Side-chain chemistry of a minibinder against Replication protein O

The site on Replication protein O from Betaproteobacteria posed a mixed chemical problem. Exposed leucines and a phenylalanine lay among charged side chains and loops with free backbone groups, so a binder had to cover nonpolar surface while compensating the polar groups it took out of water.

Target sequence: MSDRSNRAKTAKSKRDGPGGAVMLIPHVVLFSDAFLTLSGNGVKLLVDIAQQYNTRNNGALLCSWRYMNEKRGWRSQETLNRARLELLERDLIFLTVQGRMPNKASWYAITWAALDKLDGLDVSPAAFPRGAYARWKPSPKPDPKTESPVRKPYMEAA

Starting binder, 93 residues: SVYYFFDYFLRLLRREYEVEGYSIAVDEDGVASLHLALRSREGRPVSATLMMPGFTAKLQIFGYPPQEDYQMLRRIFRELMREVRREERRARQ

Folding the sequences together gives this model.
Amino acid sequence: MSDRSNRAKTAKSKRDGPGGAVMLIPHVVLFSDAFLTLSGNGVKLLVDIAQQYNTRNNGALLCSWRYMNEKRGWRSQETLNRARLELLERDLIFLTVQGRMPNKASWYAITWAALDKLDGLDVSPAAFPRGAYARWKPSPKPDPKTESPVRKPYMEAA
Amino acid sequence: SVYYFFDYFLRLLRREYEVEGYSIAVDEDGVASLHLALRSREGRPVSATLMMPGFTAKLQIFGYPPQEDYQMLRRIFRELMREVRREERRARQ
């Protein structure tokens, strides 16, 4: 009985979904401003990227519309795009391989783990900014759709 | 267009950096990226990628550059974003 069950578990846990594997997110990530300020969609996308990580593939993680729609239950490309931008803005993920239309997806790494040694990466491990999310801070809060670089200074009253 | 903003950003960068090279690509999701190989006035190599899906952008800085490069690139990026927001408002009027 070990052969069919083992084969399915091995294939699923290492590449494309659940098996018996677990996904670990360090508390230093969970307590960071980068994580605390994510939308619900941002959190879901982070999970859908990080669950692909198997300790040997950081730098080959997928975030494309095709993968997320086909494998992870995403139904709106615009919603996915906004969530991807949230993660990129916060340096929680890093673009490691430039994709190309029509059929080549970009690849990403999670930034709380080391970059793995993989063929074809556009960034070396020495140039990979591991931990970059920890430096990220939210910008001063403007209107949701428009940023104003100038708020009325408090010193005006003085 | 994204090409206008990439050209605008390159012009801003050249005020402070030598642009040793760049490339532009678009992935299967339609996200355009400008990949940059820069050199500071002190000779430090600096690499970055500007990703621009529409009227939004992210600048991805490689490695652990000195604080002065990090601050300079963020300032230049903020100047780009002011132009992006200006063009977005004009397009919606």

All structures and outcomes here came from a structure prediction model, and real binding may differ. Each step made one or two swaps in the baseline, the best design so far, beginning with the starting binder.

Step 1. Binder Ile61 in strand 4 was swapped to Met, and loop residue Tyr64 to Trp. Ile61 had grazed target Phe94 and Pro129, while Tyr64 had rested on Pro129 and hydrogen-bonded to the Arg130 backbone. The short version for this pair: likely much worse binding. The model found no reliable placement for the variant, so neither swap could be singled out, and both were dropped.

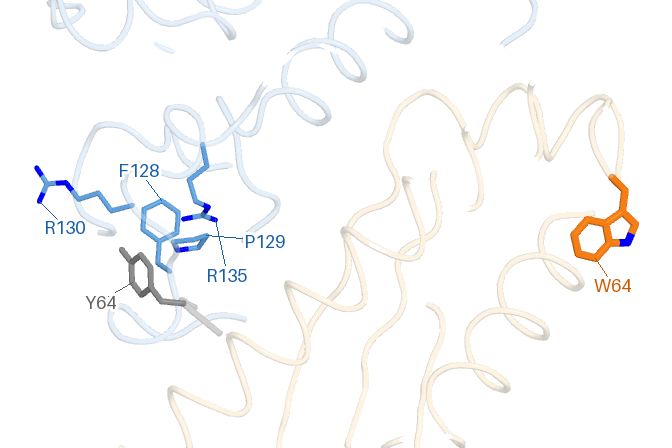
Tyr64 to Trp, overlaid on the baseline pose, with the old side chain gray, the new one orange, and target Phe128, Pro129, Arg130 and Arg135 blue. Only one of the repeated predictions is pictured each time, with dashes for its possible hydrogen bonds; the description keeps to bonds found in a majority of the models.

Step 2. In the binder's strand 4, Thr56 went to Val and Ile61 to Leu. Thr56 had lain against target Leu85, and Ile61 at the edge of Phe94 and Pro129. Think of the pair as a large predicted downgrade to binding. No convincing complex formed. Either the lost hydroxyl or the altered branching may have mattered, conservative as both swaps looked.

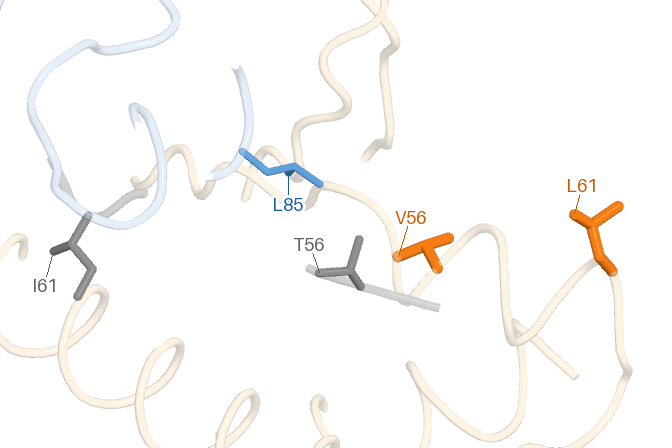
Thr56 to Val and Ile61 to Leu, overlaid on the baseline pose, with target Leu85.

Step 3. Binder loop residue Asp29 was swapped to Met. It had touched target Ser64 and Trp65, hydrogen-bonded to the Trp65 backbone and formed a salt bridge with Arg84. As for Met on this binder, it was predicted to bind far more loosely. The model could not settle on a pose, probably because a thioether could replace neither the charge nor the strong hydrogen bonding of a carboxylate.

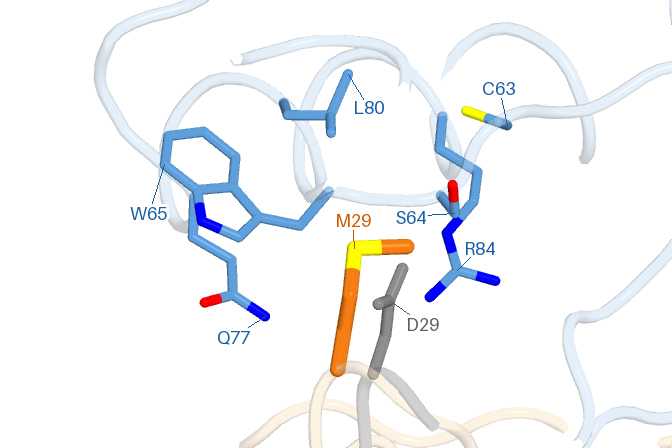
Asp29 to Met, with target Ser64, Trp65 and Arg84 among its neighbours.

Step 4. Binder Gln60 in strand 4 went to Ile. The glutamine had lain across target Phe94 and Leu95 and hydrogen-bonded to the Leu95 backbone. This swap, compared with the baseline, was predicted to reduce affinity sharply. No dependable pose emerged. Despite its greasy neighbours, the position seemed to need a long side chain with a polar tip.

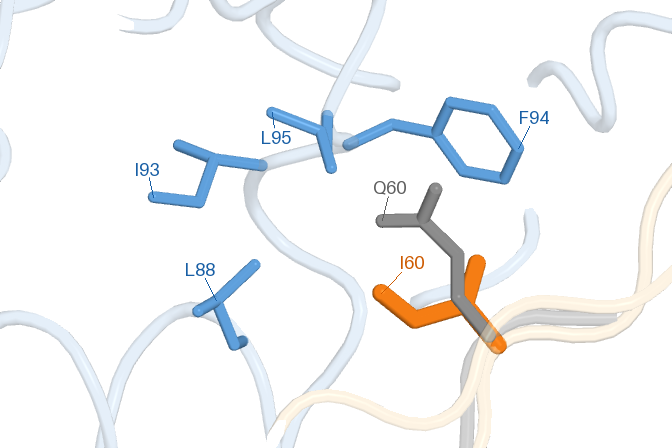
Gln60 to Ile, overlaid on the baseline pose, with target Leu88, Ile93, Phe94 and Leu95.

Step 5. Binder Arg89 in helix 2, which had only brushed target Glu147, was swapped to Val. Val versus the baseline: equivalent in predicted binding. It made no lasting target contact, and the arginine had apparently contributed little. The swap was not kept.

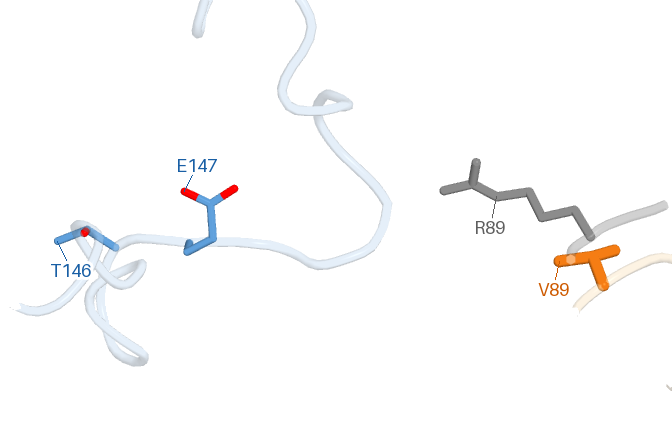
Arg89 to Val, with target Thr146 and Glu147.

Step 6. Binder loop residue Glu28 went to Met, and His35 in strand 2 to Tyr. Glu28 had paired with target Arg66, touched Asn103, Lys104 and Ala105, and shared a backbone hydrogen bond with Lys104. His35 had leaned on and hydrogen-bonded to target Gln98. The variant's modelled binding fell far short of the baseline. It had no trustworthy pose, and losing either polar side chain could have been responsible.

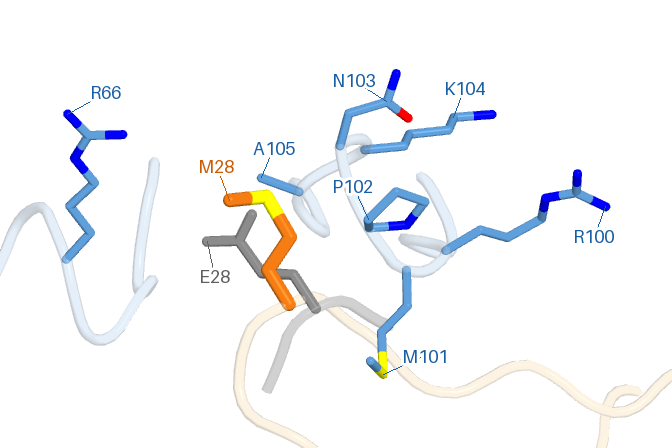
Glu28 to Met, with target Arg66 and the stretch from Arg100 to Ala105.

Step 7. Binder loop residue Phe62, which had sat against target Phe94 and Val123, was swapped to Trp. In short: likely worse binding. Trp reached the same partners, so the contacts did not explain the loss, though the larger ring may have fitted less comfortably.

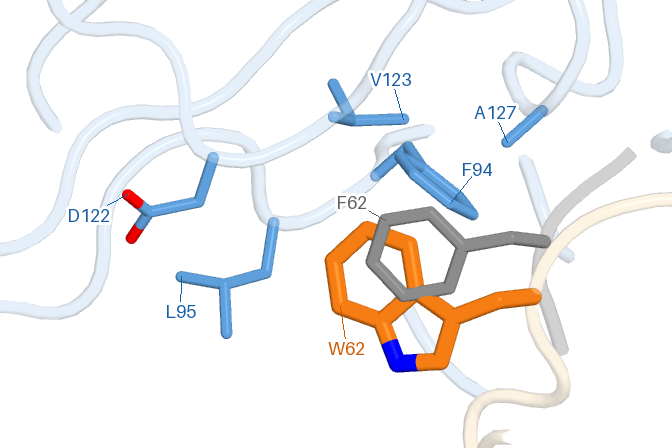
Phe62 to Trp, with target Phe94, Leu95, Asp122, Val123 and Ala127.

Step 8. Binder Asp27 in strand 1 went to Leu, and Tyr70 in helix 2 to Ala. Asp27 had touched target Gly99 and hydrogen-bonded to Ser106, while Tyr70 had just reached Arg135. The pair amounted to a large downgrade in expected binding. The model could not place the variant with confidence. Leucine's inability to make that hydrogen bond was a plausible cause, but neither swap was tested alone.

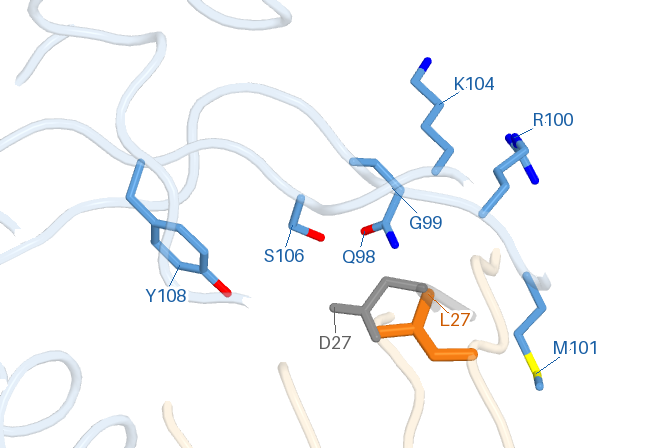
Asp27 to Leu, overlaid on the baseline pose, with target residues including Gly99, Lys104 and Ser106.

Step 9. Binder Gln60 went to Ser and Tyr64 to Arg. Gln60 had covered target Phe94 and Leu95, Tyr64 had covered Pro129, and each had hydrogen-bonded to the target backbone. With these swaps, the binder was predicted to hold the target far more loosely. Ser60 only grazed target Glu89, and Arg64 came near the like-charged target Arg135. The pose shifted, rearranging the contacts of binder Asp27 and Glu28. Lost packing and charge repulsion may both have contributed.

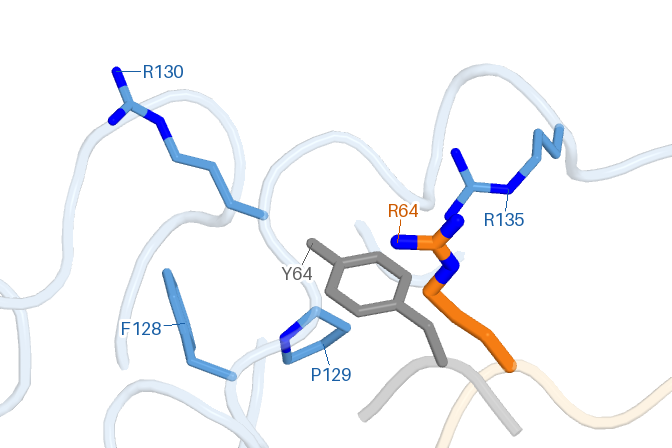
Tyr64 to Arg, with target Phe128, Pro129, Arg130 and Arg135.

Step 10. Binder Pro53 in strand 3 was swapped to Leu, and Gln67 in helix 2 to Glu. Pro53 had touched target Leu85, whereas Gln67 had no regular partner. The pair, compared with the baseline, was predicted to enhance affinity. Leu53 met target Asn81, and Glu67 stayed out of contact. Target Arg84 gained a salt bridge with binder Asp27 and packing from Asp29. Leucine may have suited the strand better than proline, or the added negative charge may have suited this basic target. The swaps were not separated, and both entered the new baseline.

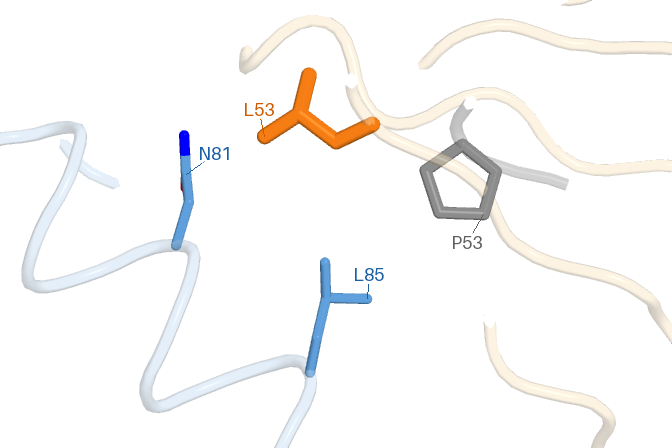
Pro53 to Leu, with target Asn81 and Leu85.

Step 11. Binder Glu28 went to Trp. It had formed a salt bridge with target Arg66 and nestled against Asn103, Lys104 and Ala105. Trp versus the baseline: much weaker in the prediction. The ring lay on target Met101 and Pro102 instead, while binder Val26 lost its contact with Met101 and Asp29 its packing on Trp65. A bulky nonpolar residue probably disturbed the seating of this loop, a reading also compatible with the Met in step 6.

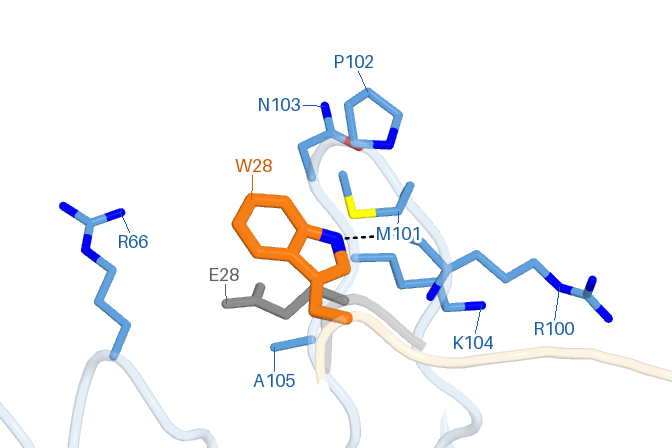
Glu28 to Trp, with target Arg66 and the stretch from Arg100 to Ala105.

Step 12. Binder Lys58 in strand 4, which had lain against Leu85, Leu88 and Glu89 on a target helix, was swapped to Ala. The variant's predicted binding far outperformed the baseline. Ala kept the same partners, and binder Arg74 gained a salt bridge with Glu89. Binder Glu28 gave up its bridge to target Arg66 but gained contact with Ser64 and a hydrogen bond to the Ser106 backbone. A methyl group probably fitted against the helix without the cost of confining a long, charged chain. This variant became the baseline.

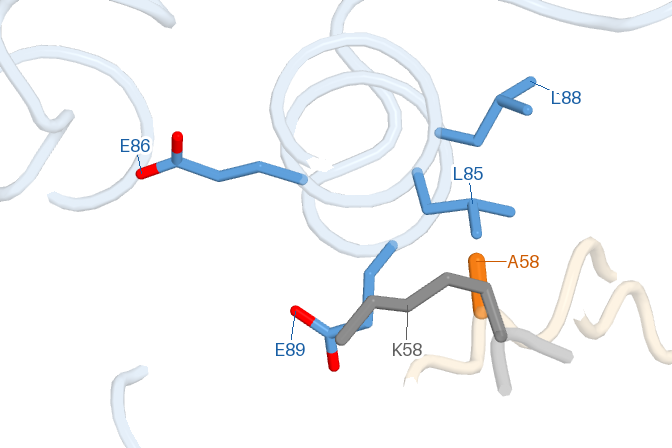
Lys58 to Ala, with target Leu85, Glu86, Leu88 and Glu89.

Step 13. Binder Phe62, still against target Phe94 and Val123, went to Leu. The short version: likely no change in binding. Leu touched Phe94 and Ala127, while binder Gln60 traded packing on target Leu95 for contacts with Leu88 and Asp91. A smaller hydrophobic residue apparently sufficed where the larger Trp had fared worse. The baseline kept Phe.

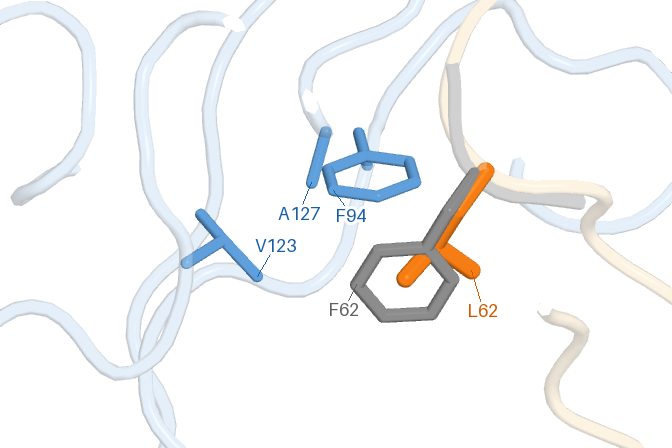
Phe62 to Leu, with target Phe94, Val123 and Ala127.

Step 14. Binder Ala25 in strand 1, which had touched target Gln98, was swapped to Glu. Think of this as a neutral swap for predicted binding. Glu kept that contact and added a salt bridge with target Arg100, which perhaps only repaid the cost of taking both charges partly out of water. Ala stayed.

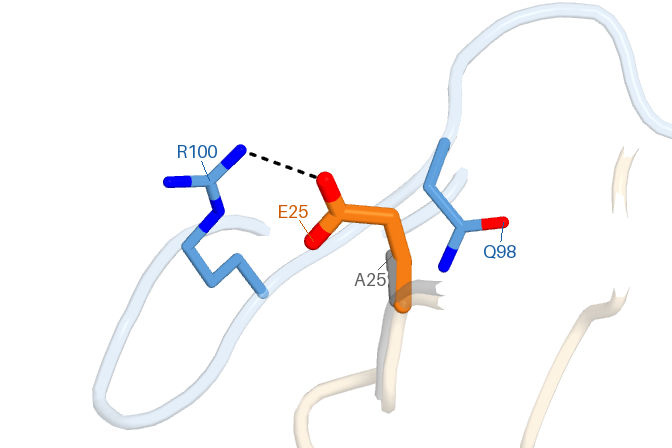
Ala25 to Glu, with target Gln98 and Arg100.

Step 15. Binder Arg15 in helix 1, which had no persistent target contact, went to Asp. With this swap, the binder was expected to bind much like the baseline. Asp found no partner either, although binder Gln60 exchanged packing on target Leu95 for contacts with Leu88 and Ile93. The position was probably too peripheral for its charge to matter, and Arg was retained.

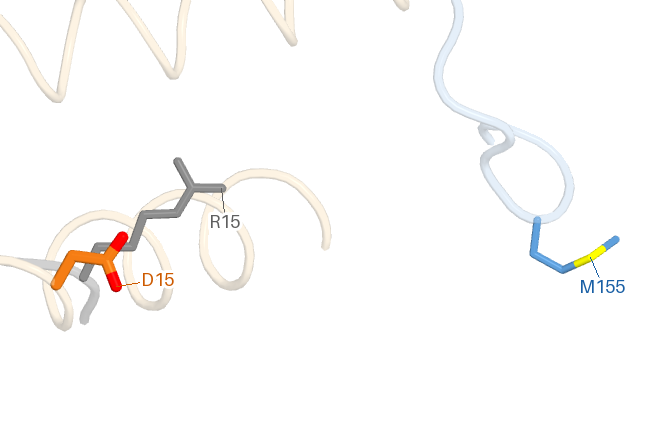
Arg15 to Asp, with target Met155.

Step 16. Binder Phe77 in helix 2, which had rested against target Glu89, was swapped to Arg. Compared with the baseline, this was predicted to preserve affinity. Arg kept the packing and added a salt bridge with Glu89, while binder Glu28 lost its contacts with target Ser64 and Ser106. Gains and losses may have cancelled, or Glu89 may have been adequately served by binder Arg74. The swap was not carried forward.

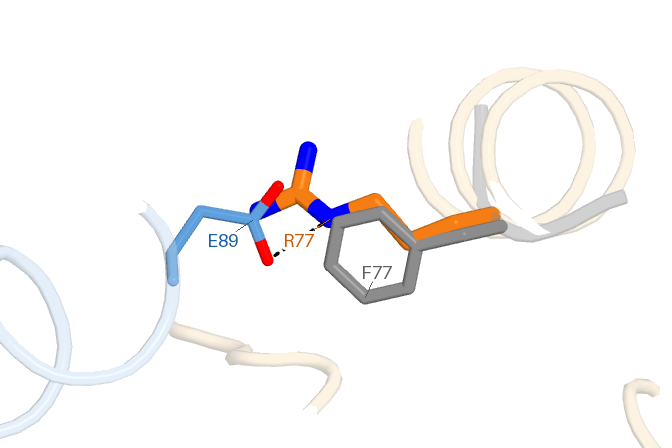
Phe77 to Arg, with target Glu89.

The best design was the one from step 12, carrying Pro53 to Leu, Lys58 to Ala and Gln67 to Glu. Its predicted binding was far better than that of the start, and its interface was modelled with confidence.

Final sequence: SVYYFFDYFLRLLRREYEVEGYSIAVDEDGVASLHLALRSREGRPVSATLMMLGFTAALQIFGYPPEEDYQMLRRIFRELMREVRREERRARQ

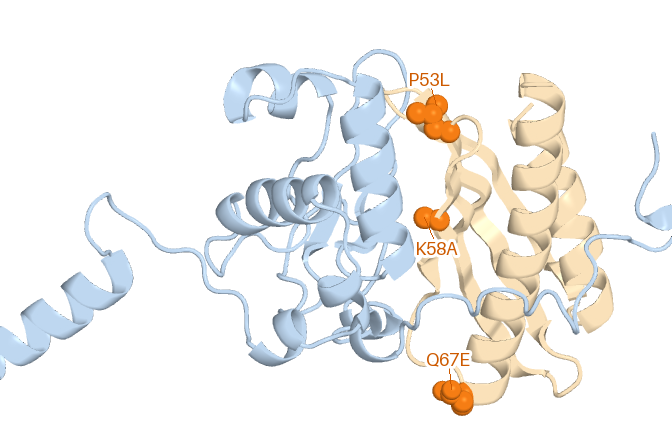
The whole final complex, with the target pale blue, the binder pale orange and the side chains that differ from the start as orange spheres.

The predictions favored an acidic stretch on the binder, with Asp27 and Asp29 facing target Arg84 and Glu28 beside target Ser64 and Ala105. Single swaps supported this at positions 28 and 29. Against the target helix bearing Leu85, Leu88 and Glu89, they favored a small side chain at binder position 58, with Leu53 nearby, though Leu53 was tested only together with Glu67. Around target Phe94, they favored the long, polar Gln at binder position 60 and a moderately sized hydrophobic residue, Phe or Leu, at 62. Binder His35, Thr56 and Tyr64 also lined the interface, but were changed only in pairs, so their individual importance remained uncertain.

The predictions argued against nonpolar replacements at binder positions 28, 29 and 60, Lys at 58 and Trp at 62. Extra salt bridges from positions 25 and 77 brought no clear benefit. Overall, they favored keeping the polar groups that met the target's backbone and trimming bulk where the binder's sheet met the target's helix.